Recognition of a DUF4178 domain-containing protein by a minibinder

The covered surface of the target, a DUF4178 domain-containing protein, consists of a helix and the exposed edge of a neighbouring strand. A 92-residue minibinder pairs its sixth strand with that edge and lays its sheet against the helix. All structures and binding outcomes here are computed predictions, not measurements.

Target sequence: MWWQWGLYGFGGLLFVLIVAGWRPVRSVLREIRTERARELFHLQRERLELKFYELARKSGKPRGLRWIDADWEDSVKYVRERRSGDMVALVGITVRFEAVPGEGMEDNPNVSNPRDATAVFNYHRGRWITEGRALFNMSPDTAIDRYHDDYEPVPAPEPNR

Starting binder: ESTADVEITKKDDDGTITIEIKYPDGTTDTYILNIGGAYASLKAKGNYNPDSDSYMINIKATNKDGKTRRFLIMVDDKEVFEKLVEELKKLQ

Predicted structure:
């Protein structure tokens, strides 16, 4: 009878150790997936910038303005959208505009001022995509703070590189 | 005489690359790329989108401090685009 209690105790301990060991494995796999997404964004960066720019300027926003050029920050801030768990890349952008003739902005002295924004990119089903969404008057850090209920920051990669 | 003229000027001391495009009608377009320090290297890639009939140039410039700036310029004229890409490649 005493050996049966020893078996149950040993089996219970093994179960606990397996369950506990499974958590670090899942954490490592999640980290690998995160790093893969970061590397993919870097490889596709220029294509994503082009796609973002085309979609953003076709959106008609800001009203009465035409996009002339864009200055992109090299650094990227990554967050995870809390509802979906999807990664989001936030990139600082400074855009120059000119007034579209006949749309009411010709007399606005602020048209020539560059405008800061955050460009938003989403990681969906193994792919980075963009809908051309710009968060105007926000840096990526400001956007993370403003939308902290919607975004969870993704930690920077290890500094061993 | 009916072609645009593209001129690129580097000012190594202030870290500015100026692109001037002079059209035959006498108008000019000017792009000022501030790379935040003395020029070290540049990579440029031209892209054509047939859906929008637009020409865009990605420019990645690095200063001597190792800081990188990325620029995106759109041009409407194919001949201007080709000259601009050619002139930018001379800086690579």
């Amino acid at each position: 009878m005493w050996w049966q209690w020893g078996l149950y105790g040993f089996g219970g301990l093994l179960f606990v150790l397996i369950v506990a060991g499974w958590r670090p494995v899942r954490s490592v796999l999640r980290e690998i997936r995160t790093e893969r997404a970061r590397e993919l964004f870097h490889l596709q960066r220029e294509r994503l910038e082009l796609k973002f720019y085309e979609l953003a300027r076709k959106s008609g926003k800001p009203r009465g303005l035409r996009w002339i050029d864009a200055d992109w920050e090299d650094s990227v801030k990554y967050v995870r959208e809390r509802r979906s768990g999807d990664m989001v890349a936030l990139v600082g952008i400074t855009v120059r505009f000119e007034a579209v003739p006949g749309e009411g902005m010709e007399d606005n002295p602020n048209v020539s001022n560059p405008r800061d924004a955050t460009a938003v990119f989403n990681y969906h089903r193994g792919r980075w995509i963009t809908e051309g969404r710009a968060l105007f008057n926000m840096s990526p850090d400001t956007a993370i703070d403003r939308y902290h209920d919607d975004y969870e920051p993704v930690p920077a990669p290890e500094p061993n590189r | 005489e009916s072609t645009a003229d593209v001129e690129i000027t580097k000012k190594d001391d202030d870290g500015t690359i100026t692109i001037e495009i002079k059209y035959p009608d006498g108008t000019t377009d000017t792009y000022i790329l501030n790379i935040g320090g003395a020029y070290a290297s540049l990579k440029a890639k031209g892209n054509y989108n047939p859906d929008s009939d637009s020409y865009m140039i990605n420019i990645k410039a690095t200063n001597k401090d190792g800081k990188t700036r990325r620029f995106l310029i759109m041009v409407d004229d194919k001949e201007v685009f080709e000259k601009l890409v050619e002139e930018l490649k001379k800086l690579q």

Each candidate is made from the parent, the best design so far, and compared with it.

The first candidate is Arg70→Tyr/Ile73→Val, on the sixth strand. Binder Arg70 forms salt bridges with target Glu46 and Asp74 and pairs its backbone with target Trp72, while Ile73 grazes target Asp69. For predicted binding, the pair is very harmful. No reliable pose emerges, so lost charge pairing is only a plausible explanation.

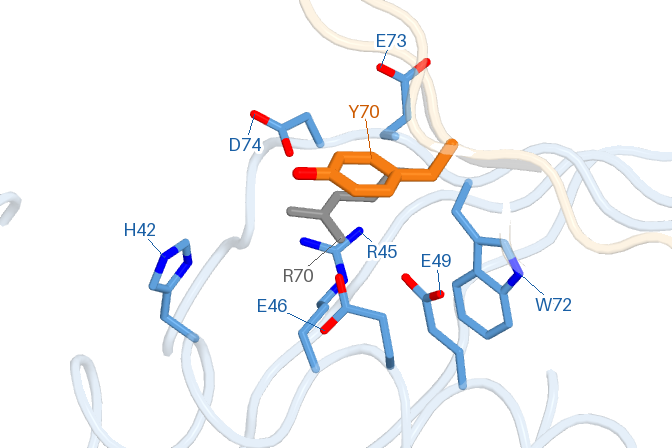
Arg70→Tyr overlaid on the parent's pose near target Glu46, Trp72 and Asp74, with the old side chain gray, the new one orange and target residues blue. In every panel, a dashed line is a polar contact in that particular model; the text counts only contacts that most of the models share.

Phe71→Lys replaces a ring resting on target Asp71. In this variant, interaction with the target is predicted to be favored. The lysine forms salt bridges with target Asp69 and Asp71, and probably suits this acidic edge better than an uncharged ring. Binder Arg69 gives up its own bridge to Asp71. The candidate becomes the parent.

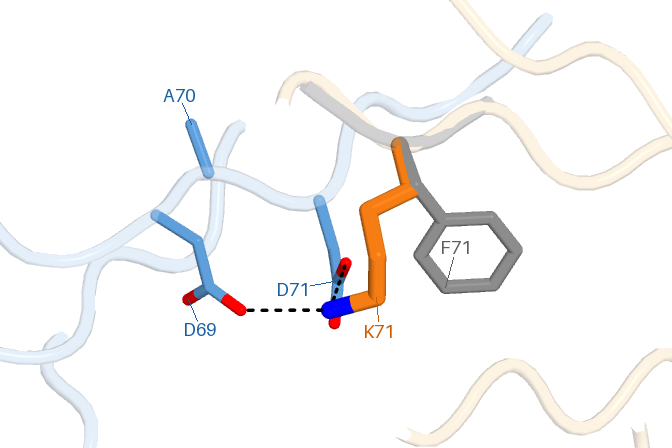
Phe71→Lys beside target Asp69 and Asp71.

Asp29→Arg alters a third-strand residue with no steady target contact. For the binder carrying it, modelled association is favored over the parent. The arginine reaches target Glu98, suggesting that the charge reversal adds attraction at the rim of the interface. It is carried forward.

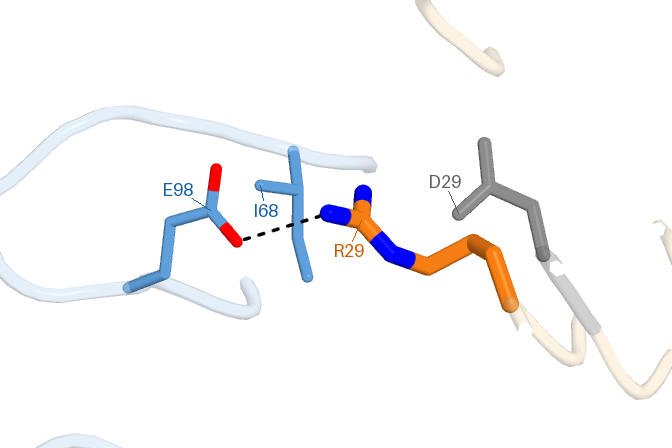
Asp29→Arg near target Ile68 and Glu98.

Arg29→Met/Thr68→Gln changes that arginine and a threonine lying against target Asp74. The pair is predicted to strongly disfavor complex formation. Both new side chains only brush the target, and the salt bridges from binder position 29 to target Glu98 and from Arg70 to target Glu46 disappear. Weaker charge pairing may be responsible, though neither mutation is isolated.

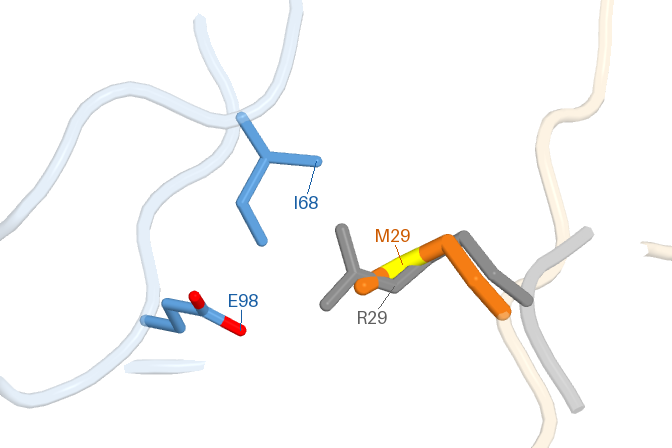
Arg29→Met near target Ile68 and Glu98.

Met74→Gln concerns a sixth-strand residue leaning on target Arg57. Its predicted consequence is that binding holds. Glutamine hydrogen-bonds to Arg57 and also touches target Tyr53, gains perhaps offset by the cost of taking an amide out of water. The parent keeps methionine.

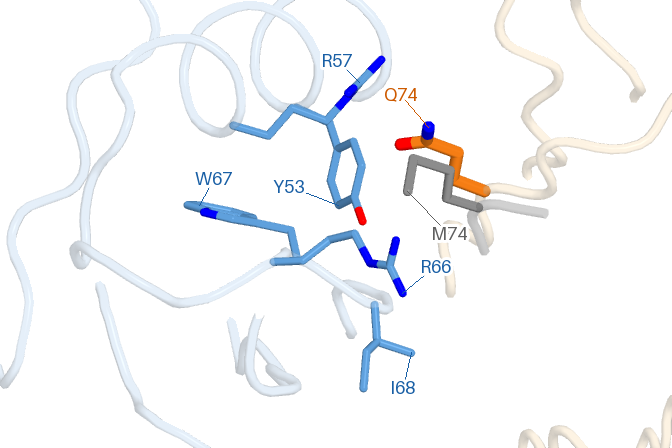
Met74→Gln among target Tyr53, Arg57 and Ile68.

The next change is Asn47→Phe/Lys71→Tyr. Binder Asn47, on the fourth strand, touches target Leu50, and Lys71 bridges target Asp69 and Asp71. The computed outcome is a steep decline. Phenylalanine keeps the leucine contact, but tyrosine merely rests on Asp71, and binder Arg70 loses target Glu46. The loss fits the earlier preference for lysine over a ring, although Phe47 may contribute.

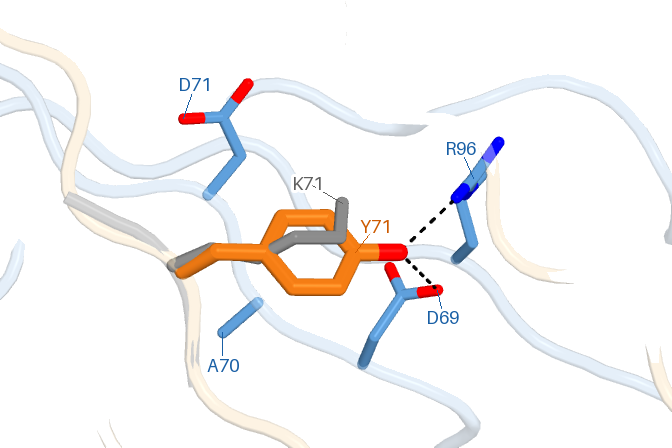
Lys71→Tyr beside target Asp69, Asp71 and Arg96.

Arg29→Lys shortens the side chain paired with target Glu98. For predicted binding, it is inconsequential, and arginine stays. Lysine scarcely reaches the glutamate, so positive charge in this area may matter more than a particular salt bridge.

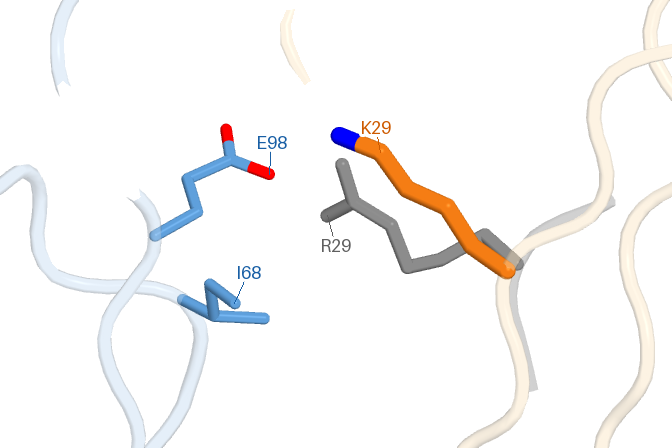
Arg29→Lys near target Ile68 and Glu98.

Thr30→Glu/Lys60→Arg replaces residues that lightly touch target Arg96 and Glu46, respectively. In this variant, the interaction is expected to be essentially unaffected. Binder Glu30 hydrogen-bonds through its backbone to Arg96, and Arg60 forms a salt bridge with Glu46. These added contacts bring no evident return, possibly because water competes for them, and neither mutation is kept.

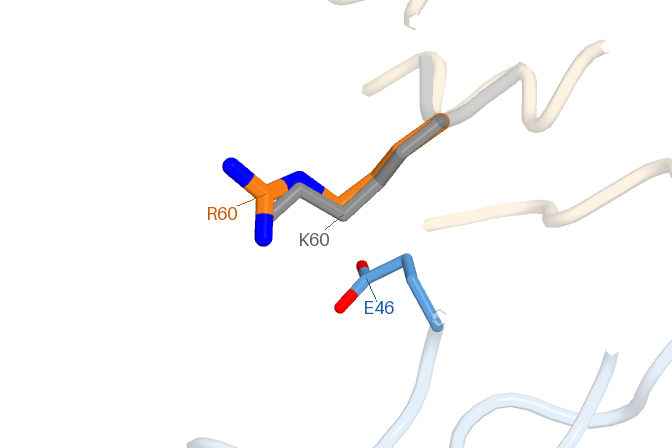
Lys60→Arg beside target Glu46.

Leu72→Ile alters a residue that sits against target Leu50 and Tyr53 and pairs its backbone with target Ala70. For this binder, predicted association is disfavored relative to the parent. Isoleucine retains those contacts and adds target Glu49 and Trp72, so the contacts alone do not explain the result. Branching nearer the backbone may fit less comfortably here.

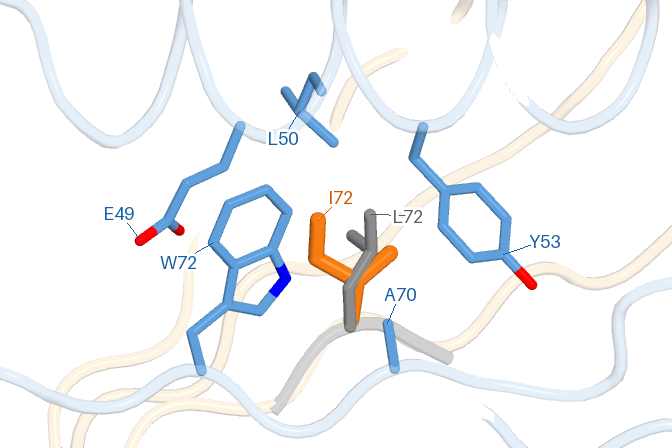
Leu72→Ile among target Leu50, Tyr53, Ala70 and Trp72.

Tyr31→Phe removes the hydroxyl from a third-strand ring lying on target Asp69. The mutation is predicted to leave complex formation about the same. Phenylalanine keeps the contact, suggesting that the hydroxyl contributes little. The parent is unchanged.

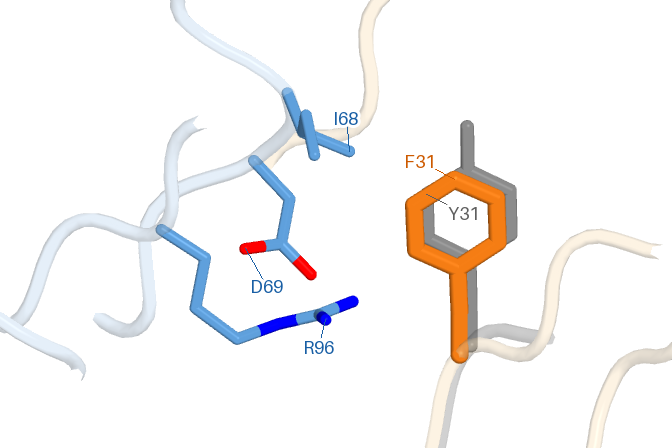
Tyr31→Phe near target Ile68, Asp69 and Arg96.

In Asn47→Trp/Ser54→Ala, the original asparagine touches target Leu50 and the serine hydrogen-bonds to target Glu54. The consequence is that modelled binding worsens greatly. Tryptophan still meets Leu50, but alanine makes no steady contact. Binder Met56 also loses target Leu50, and binder Asn58 loses target Glu46. Crowding along the helix, the missing hydrogen bond or both could be responsible.

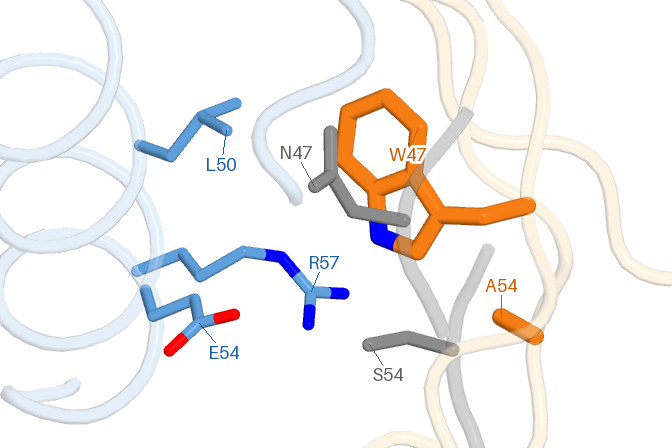
Asn47→Trp/Ser54→Ala facing target Leu50, Glu54 and Arg57.

Asn58→Gln/Met74→His changes a fifth-strand asparagine that hydrogen-bonds to the backbone of target Glu46, along with the methionine on target Arg57. The predicted outcome is an improvement. Gln58 keeps its bond, adds another to target Glu49 and touches target Leu50. His74 lies against target Tyr53 and Arg57 and pairs its backbone with target Ile68. Longer reach along the helix and extended strand pairing may both help, and the mutations enter the parent together.

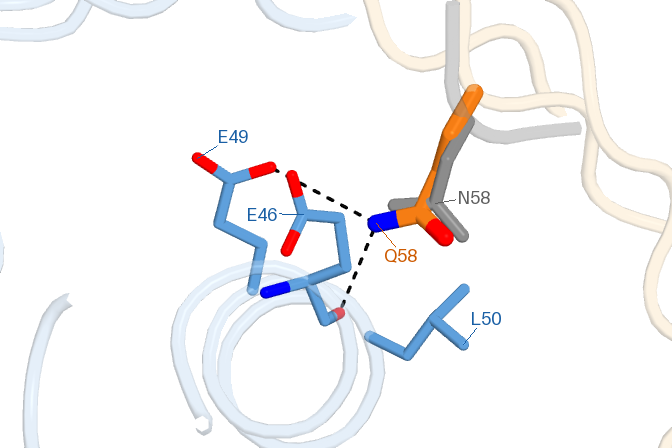
Asn58→Gln beside target Glu46, Glu49 and Leu50.

Asn47→Gln/Arg70→Met replaces the asparagine on target Leu50 and the arginine now bridging target Glu46, Glu49 and Asp74. For computed binding, the pair is severely harmful. Gln47 only skims the leucine. Met70 preserves the backbone pairing and the packing against target Arg45 and Trp72, but none of the salt bridges. This again points toward charge, though the second mutation prevents a firm assignment.

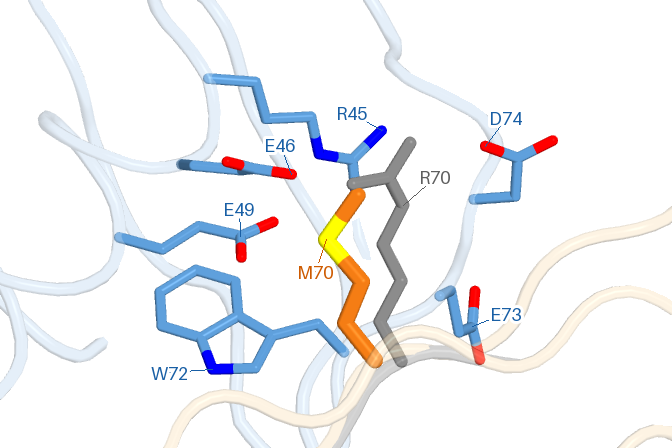
Arg70→Met among target Arg45, Glu46, Glu49, Trp72 and Asp74.

Tyr31→His/His74→Gln alters the tyrosine, now resting on target Ile68 and Asp69, and the histidine against target Tyr53 and Arg57. In this variant, interaction is predicted to be favored. His31 hydrogen-bonds to target Asp69. Gln74 keeps the histidine's contacts, hydrogen-bonds to target Tyr53 and packs against target Ile68. Better polar pairing is a likely reason, but the credit cannot be divided, and glutamine alone only matched methionine in an earlier parent. Both mutations are carried forward.

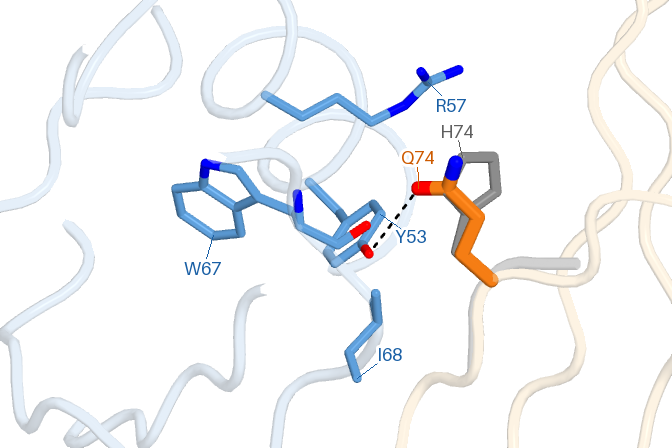
His74→Gln among target Tyr53, Arg57 and Ile68.

Ala40→Lys/Asn47→His changes two fourth-strand residues, the first without steady target contact and the second on target Leu50. For the binder carrying both, predicted association is on par with the parent. Lys40 finds no partner and His47 maintains the leucine contact, which may explain why little changes, even though binder Gln74 loses its hydrogen bond to target Tyr53. The parent stands.

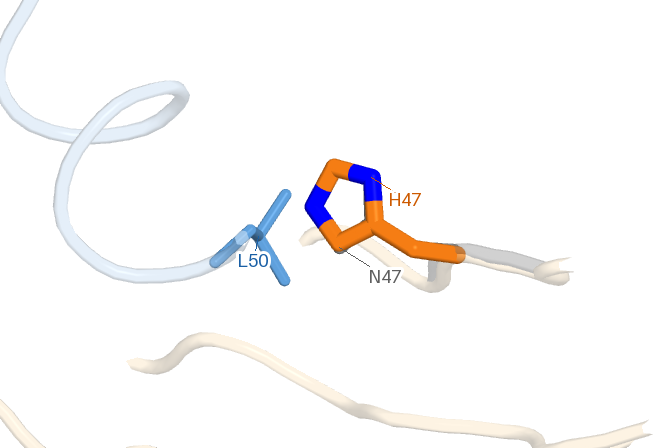
Asn47→His beside target Leu50.

The best design overall carries Asp29→Arg/Tyr31→His/Asn58→Gln/Phe71→Lys/Met74→Gln. It is predicted to bind far better than the starting binder, with a confidently modelled interface.

Final binder: ESTADVEITKKDDDGTITIEIKYPDGTTRTHILNIGGAYASLKAKGNYNPDSDSYMIQIKATNKDGKTRRKLIQVDDKEVFEKLVEELKKLQ

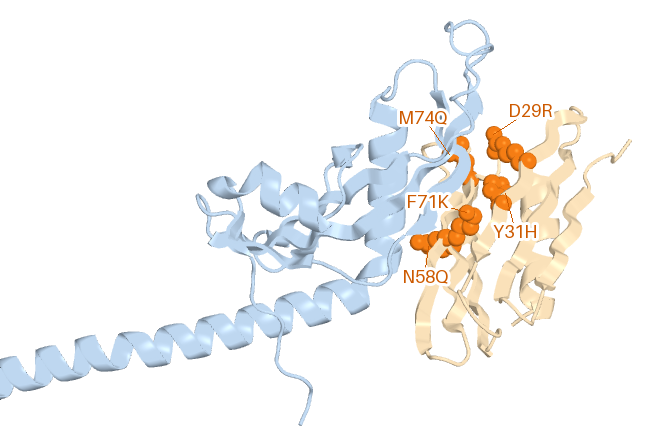
The final complex, with the target pale blue, the binder pale orange and side chains that differ from the start as orange spheres.

Against this target, the predictions favor a strand whose backbone at binder positions 70, 72 and 74 pairs with target Trp72, Ala70 and Ile68, surrounded by positive side chains that meet the target's acids. Binder Arg70 serves target Glu46 and Asp74, Lys71 serves target Asp69 and Asp71, and either arginine or lysine suits position 29 near target Glu98. Binder Leu72 and the unvaried Met56 supply nonpolar packing on target Leu50 and Tyr53. Hydrogen-bonding side chains at binder positions 31, 58 and 74 complete the interface, although their benefit appears only in paired mutations.

The predictions argue against isoleucine at binder position 72. Less certainly, since the evidence comes from pairs, they also argue against removing positive charge at 29, 70 or 71, placing a large aromatic ring at 47, or removing the serine hydroxyl at 54. Additional contacts alone do not ensure better predicted binding.